# A nanobody against a HicB-like antitoxin

The target is a bacterial protein containing a HicB-like antitoxin domain, and the sequence used here may cover only one domain of it.

Target: MKKHFPVIIEQDGDGVYIVECPILKGCRSYGHTIDEAMKNIGEAIAVSVEDDFQESDISFIGMRDLELAV

The binder is a nanobody (VHH) of 118 residues, with three variable loops, CDR1 to CDR3, on a conserved framework.

Starting design: QVKLEESGGGLVQAGGSLRLSCAASGRTDSISPNGWFRQTPGKERELVAAISSSGSWTHYADSVKGRFTISRDNAKSTVYLQMNSLKPEDTAVYYCAAYDREEMRNYWGPGTQVTVSS

Here is the predicted structure of the unmutated complex.
């Protein structure tokens, strides 16, 4: 059975892609391309599921970048 | 620094069994192995089995479910993979993996070759 793991993708000042799975505590990775970062976090996720992981009825739909003048 | 060392690979005939071990040394208080992957030349590494830090939760790839059993001995910082009813399709280099939160990546051992002949 396949399960969905949301992944947040950011890029640091050196151009490195930083990725995080927010539903797994402390599960981050990186790569020099998005494809590399996604492969790396997929492998990390695969070994990071712990006893307290619970599947939720709430589905992840997306993330948006909202700009506001504050 | 953490070191992972796989052992127990080798040549075995189809239908046979092997038991792999992955011993961790070094920073074992913060990094421990939690899974086994395998890779054939020209293909991406694939998950074989994963185990929670306590050992009570396990997950298996469909291709090995019912034939392979992952386990751990936390006093020895060691993870095992019992491989029964081996098939030629199981031929691969087997890697144990430990996720390192500080380095934000998996650590891998050097791998152990498993070859299953028909």

Numbering is sequential along each chain and follows no antibody scheme. All structures here are computer models, and every effect on binding is predicted from them, not measured.

The site on the target includes a strand bearing Arg28, Ser29 and Tyr30, a helix exposing Glu43, Ala46 and Val47, and a loop carrying Val49 and the acidic pair Glu50 and Asp51. In the starting model, the binder's CDR3 lies against the strand and helix, its framework covers the helix, and CDR2 faces the acidic loop. Each mutant is made from, and compared with, the best design so far, called the baseline.

## N106G

Binder Asn106, in CDR3, forms a hydrogen bond to the backbone of target Glu43. In the presence of N106G, predicted binding appears greatly diminished, and the starting design remains the baseline.

The mutant cannot be placed reliably on the target. Glycine has no side chain to offer a hydrogen bond and also loosens the backbone, and either change could account for the loss.

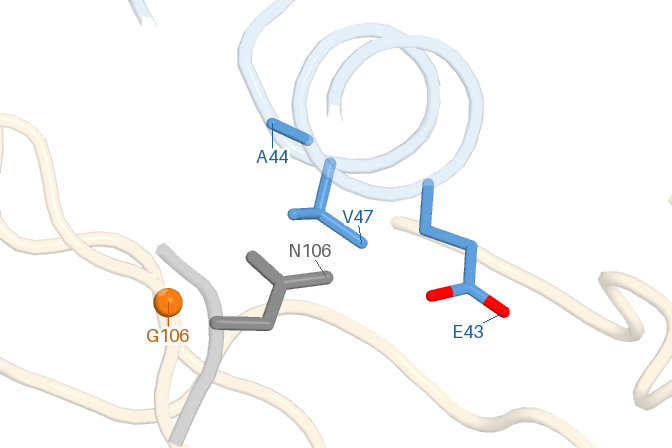
N106G laid onto the baseline pose near target Glu43, Ala44 and Val47, with the old side chain gray, the new residue orange and the target's residues blue. These views use one predicted model apiece and draw its polar contacts as dashes; some don't hold up in repeat predictions, and the text doesn't count them.

## S52R+R101L

In the binder's CDR2, Ser52 rests against target Glu50 and hydrogen-bonds to Asp51, while Arg101 in CDR3 only grazes target Lys25 and Gly26. The prediction makes S52R+R101L a loser by a wide margin, and neither mutation is kept.

No dependable model of the complex emerges. Arginine might seem suited to an acidic loop, but it may be too large for this position, and leucine removes a positive charge elsewhere. The pair does not separate these effects.

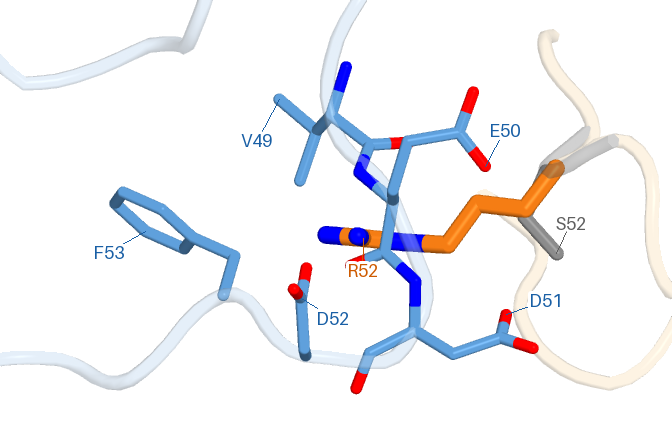
S52R laid onto the baseline pose beside the target loop from Val49 to Phe53.

## S56R

Binder Ser56, in CDR2, hydrogen-bonds to target Asp51. The complex bearing S56R is predicted to be tighter, and this mutant becomes the baseline.

Arg56 lies against Asp51 and forms a salt bridge with it. The gain probably comes from replacing a neutral hydroxyl with a long, flexible side chain whose charge complements the carboxylate.

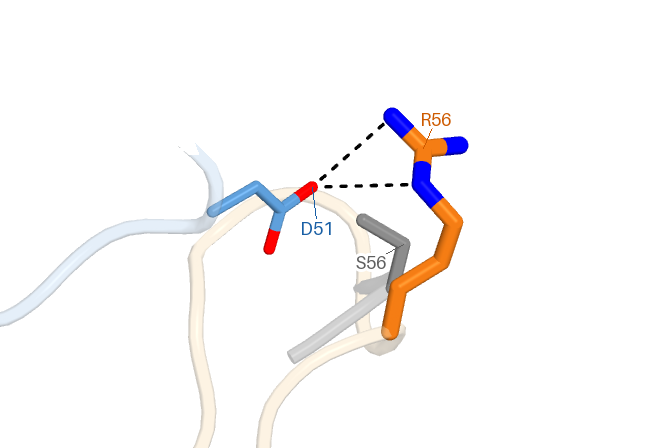
S56R with target Asp51.

## P33S+S54Q

Binder Pro33, in CDR1, has no consistent contact with the target, and Ser54, in CDR2, hydrogen-bonds to target Asp51. Owing to P33S+S54Q, the modelled complex weakens, so the baseline stands.

Ser33 bonds to the backbone of target Val47, but Gln54 finds no lasting partner. Binder Phe37, Ala50 and Trp57 gain contact with target Ala46, Val47 and Ser48, respectively. Meanwhile binder Asn34 leaves Val47, and binder Ser52 releases Glu50 and Asp51. The reduced hold on the acidic loop may outweigh the gains.

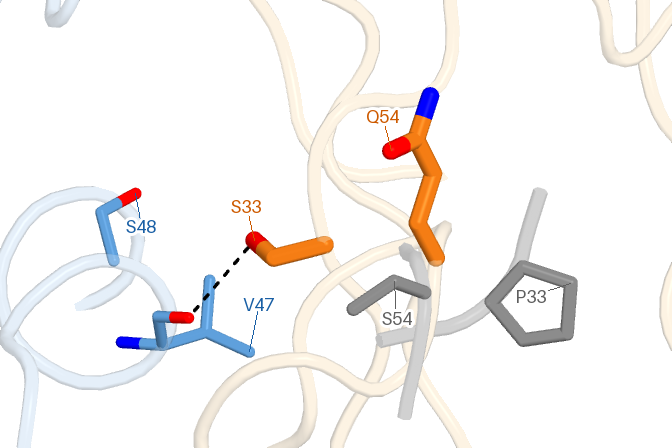
P33S+S54Q near target Val47 and Ser48, with the baseline binder laid onto the new pose.

## A50F

Binder Ala50, in CDR2, makes marginal contact with target Ala46. For the binder carrying A50F, the computed association is strongly disfavored, and alanine stays.

The mutant has no trustworthy bound arrangement. A plausible reading is that the space beside the helix admits a methyl group but not a phenyl ring. Light contact need not mean that there is a cavity to fill.

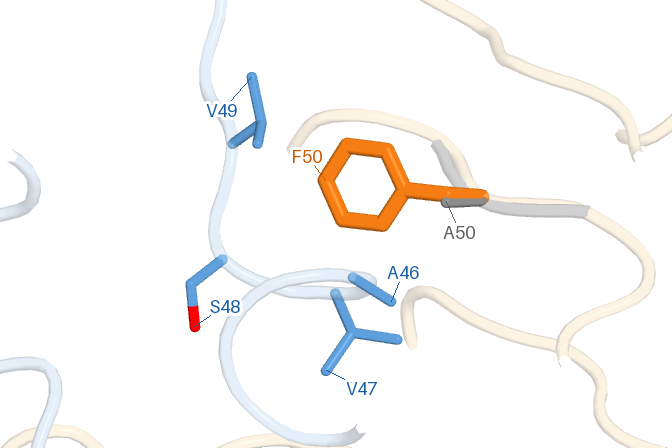
A50F laid onto the baseline pose near target Ala46, Val47, Ser48 and Val49.

## R101F

Binder Arg101, which brushes target Lys25 and Gly26 from CDR3, now changes alone. With R101F present, predicted binding appears sharply reduced, and the mutation is dropped.

The modelling again fails to settle on a complex. Arginine's sparse contacts do not explain so large a loss, though its charge may help near an acidic site. The result also suggests that the loss with S52R+R101L cannot simply be assigned to position 52.

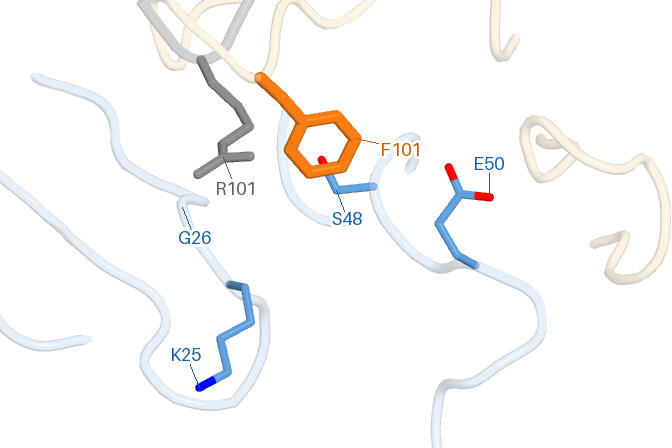
R101F laid onto the baseline pose among target Lys25, Gly26, Ser48 and Glu50.

## S54Q+W57Q

In the binder's CDR2, Ser54 hydrogen-bonds to target Asp51 and Trp57 leans on target Val49. S54Q+W57Q counts as a predicted loser for binding, leaving the baseline unchanged.

Gln54 touches Asp51 and bonds to it through its own backbone, while Gln57 lies along Glu50 and Asp51. Binder Ser52 and Arg56 add loop contacts, but binder Ser53 loses its hydrogen bonds to Glu50. The new arrangement apparently fails to repay what it displaces.

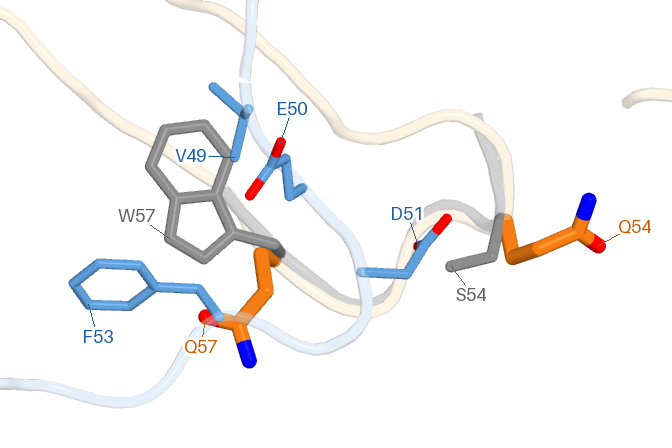
S54Q+W57Q near target Val49, Glu50, Asp51 and Phe53, with the baseline binder laid onto the new pose.

## P33S+W57Q

This mutant replaces binder Pro33, which lacks a regular target partner, and Trp57, which sits on target Val49. Owing to P33S+W57Q, the complex is predicted to strengthen, and both mutations join S56R in the baseline.

Ser33 bonds to the backbone of target Val47, and Gln57 lies against Glu50 and Asp51. Binder Phe37 and Ala50 gain contact with the helix, and binder Arg101 forms a salt bridge with Glu50. In exchange, binder Asn34 leaves Val47, while Ser52 loses its packing and Ser53 its backbone bond with Glu50. Serine can donate a hydrogen bond where proline cannot, and glutamine suits a polar loop, so both may contribute.

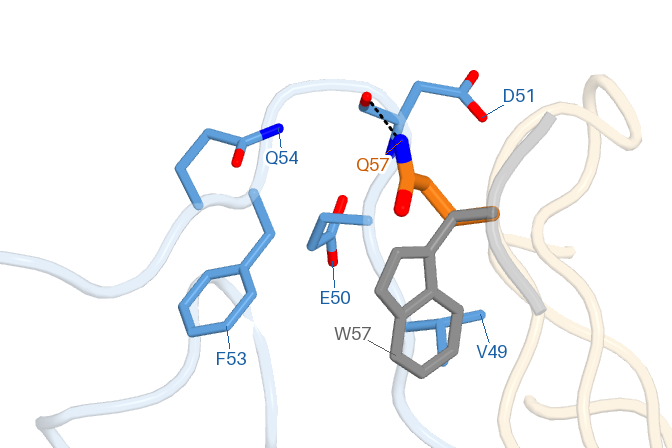
W57Q near target Val49, Glu50, Asp51, Phe53 and Gln54, with the previous binder laid onto the new pose.

## S52G

Binder Ser52 now touches target Val49 and hydrogen-bonds to Asp51. For the binder carrying S52G, predicted association is disfavored relative to the baseline, and serine is retained.

Gly52 scarcely reaches Val49. The salt bridge from binder Arg101 to Glu50 also disappears, and binder Met104 loses packing against target Ile18 and Ser29. The serine hydroxyl seems to help seat the whole nanobody, with consequences as far away as CDR3.

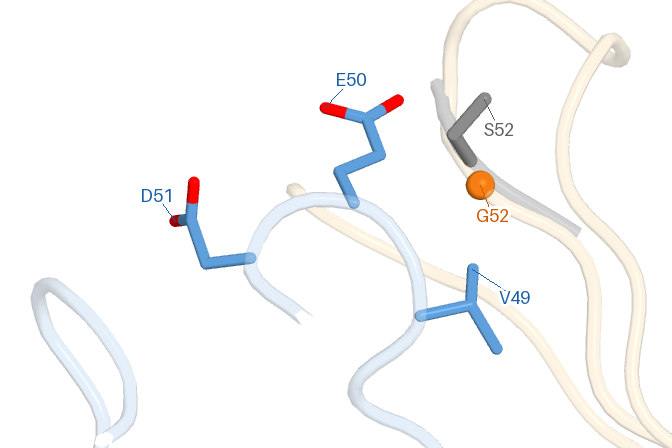
S52G with target Val49, Glu50 and Asp51.

## G35L+R56Q

Binder Gly35, in CDR1, lies just within reach of target Val47, and binder Arg56 holds its salt bridge with Asp51. In the presence of G35L+R56Q, computed binding falls steeply, and neither mutation is carried forward.

No reliable complex is available to inspect. Glutamine gives up the charge that probably made S56R useful, and leucine may crowd the helix, but their shares of the loss are unknown.

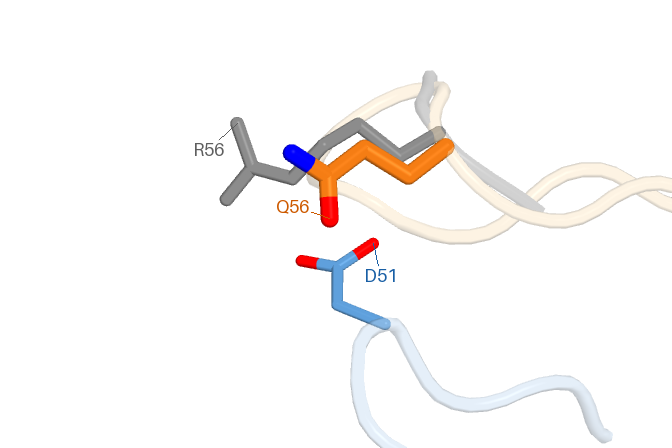
R56Q laid onto the baseline pose beside target Asp51.

## S52N+Q57W

Binder Ser52 contacts target Val49 and bonds to Asp51, while binder Gln57 lies along Glu50 and Asp51. By prediction, S52N+Q57W is a heavy loser, and the baseline holds.

The restored Trp57 touches the same residues as glutamine, but Asn52 merely skims Glu50 and makes no bond to Asp51. Binder Arg101 loses its salt bridge, and Met104 its packing against target Ser29. The resemblance to S52G suggests a role for position 52, although tryptophan may add to the cost.

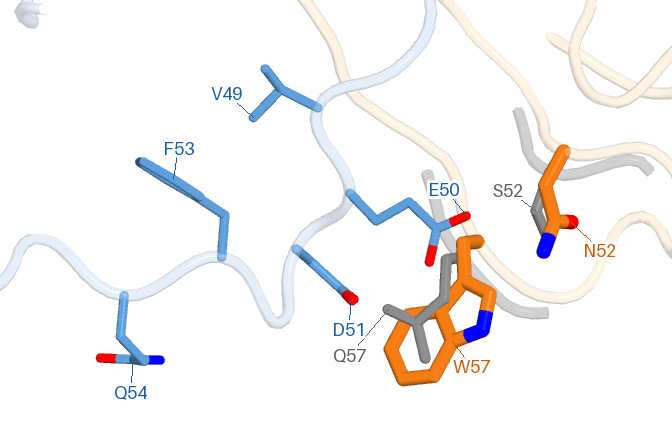
S52N+Q57W with target Val49, Glu50, Asp51, Phe53 and Gln54.

## S54Q

Binder Ser54 still hydrogen-bonds to target Asp51, now in a design containing both Ser33 and Gln57. The complex bearing S54Q is expected to be tighter than the baseline complex, and the mutation is adopted.

Gln54 lies against Asp51 and bonds to it through its backbone. Binder Ala50 gains contact with Val49, and binder Ser52 with Glu50 and Asp51, suggesting a closer fit around the loop. The same mutation appears in losing mutants with P33S or W57Q separately, so its value probably depends on how the two together position the binder.

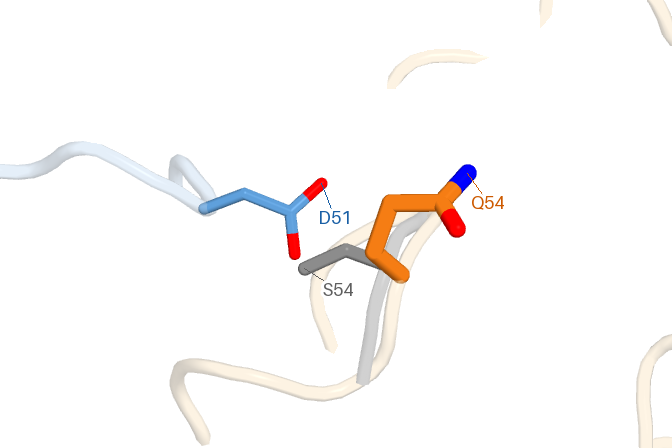
S54Q with target Asp51.

## R105L

Binder Arg105, in CDR3, has only glancing contact with target Arg28, Ser29 and Tyr30. Owing to R105L, the complex is predicted to weaken, so arginine stays.

Leu105 settles against target Tyr30 and Asn40, so the contacts do not explain the decline. Losing a positive charge against a target that is acidic overall is one possible cause.

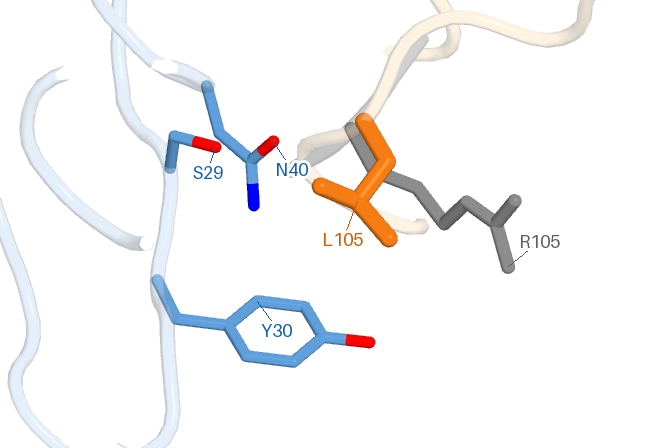
R105L with target Ser29, Tyr30 and Asn40.

## E103R

Binder Glu103, in CDR3, lightly brushes target Tyr30. For the binder carrying E103R, predicted association is about on par with the baseline, which is kept.

Arg103 makes the same faint contact. This position probably lies too far toward the solvent for even a charge reversal to matter much.

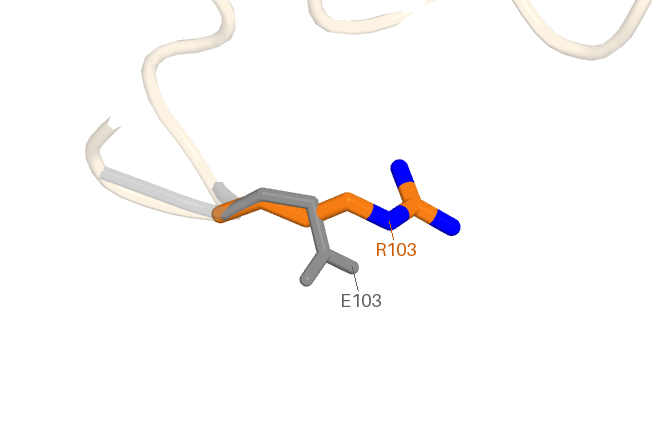
E103R, with no target residue close enough to be drawn.

## G35P+S53T

Binder Gly35 grazes target Val47, and Ser53, in CDR2, bonds to target Asp51 through both backbone and side chain. In the presence of G35P+S53T, modelled binding appears much diminished, and both mutations are discarded.

The mutant's placement on the target is uncertain. Proline may force a backbone shape unsuited to position 35, and threonine's extra methyl group may disturb the bonds to Asp51. Either could be responsible.

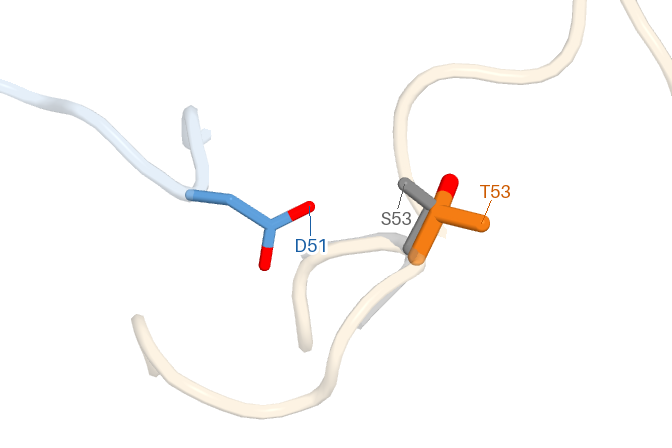
S53T laid onto the baseline pose beside target Asp51.

## S53Y+H59Y

Binder Ser53, bonded to target Asp51, changes together with His59, a CDR2 residue on the fringe of target Ala46 and Val49. S53Y+H59Y comes out a predicted loser for binding and is not kept.

Tyr53 preserves the backbone bond to Asp51 but not the side-chain bond, and Tyr59 hardly meets Val49. Binder Arg56 gains a salt bridge with target Asp52. The missing serine bond may outweigh that gain, though a cost from H59Y cannot be excluded.

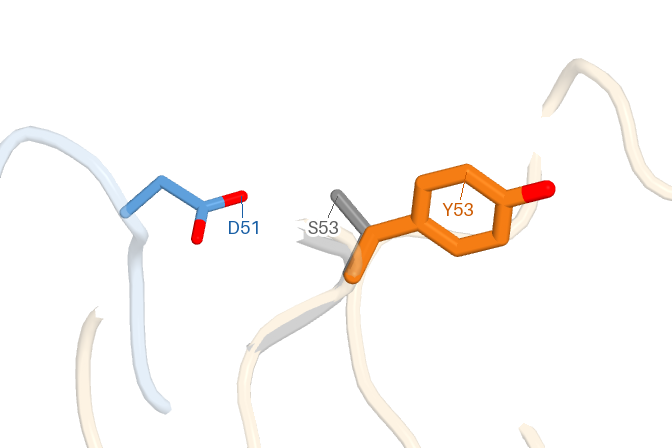
S53Y with target Asp51.

## The final design: P33S+S54Q+S56R+W57Q

The best design carries these four mutations. Its modelled interface is confident, and its predicted binding is far better than that of the starting design.

Final design: QVKLEESGGGLVQAGGSLRLSCAASGRTDSISSNGWFRQTPGKERELVAAISSQGRQTHYADSVKGRFTISRDNAKSTVYLQMNSLKPEDTAVYYCAAYDREEMRNYWGPGTQVTVSS

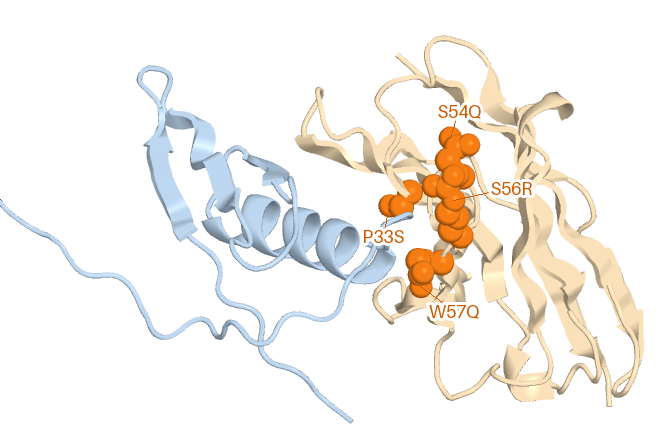
The whole final complex, with the target pale blue, the binder pale orange and the side chains changed by P33S+S54Q+S56R+W57Q as orange spheres.

## What the target wants from a binder

The predictions favor a polar CDR2 wrapped around target Asp51. Binder Ser52 and Ser53 offer it small hydroxyl side chains, and the backbone from Ser53 through Arg56 supplies further hydrogen bonds. Arginine is preferred at 56, although the final model shows packing and a backbone bond in place of its earlier salt bridge. Gln54, Gln57 and Ser33 are favored as a set, since designs lacking any one of them fare worse.

On the helix, the models place binder Phe37, Leu47 and Ala50 against the nonpolar patch at target Ala46 and Val47. Target Glu43 takes a salt bridge from binder Arg45, packing from Trp108 and a hydrogen bond to its backbone from Asn106. In CDR3, Tyr99 and Met104 engage the target strand, while Arg101 links the backbone of target Lys25 to Glu50 despite the lysine's like charge. The framework contacts, Tyr99 and Met104 are untested by mutation.

The predictions argue against a bulky ring at binder position 50, glycine at 106, replacement of Ser52, and hydrophobic substitutes for Arg101 or Arg105. Changes to Gly35 and Ser53 also look risky, though that evidence comes only from paired mutations. Position 103 tolerates either charge. Overall, the models favor well-placed polar groups over added hydrophobic bulk.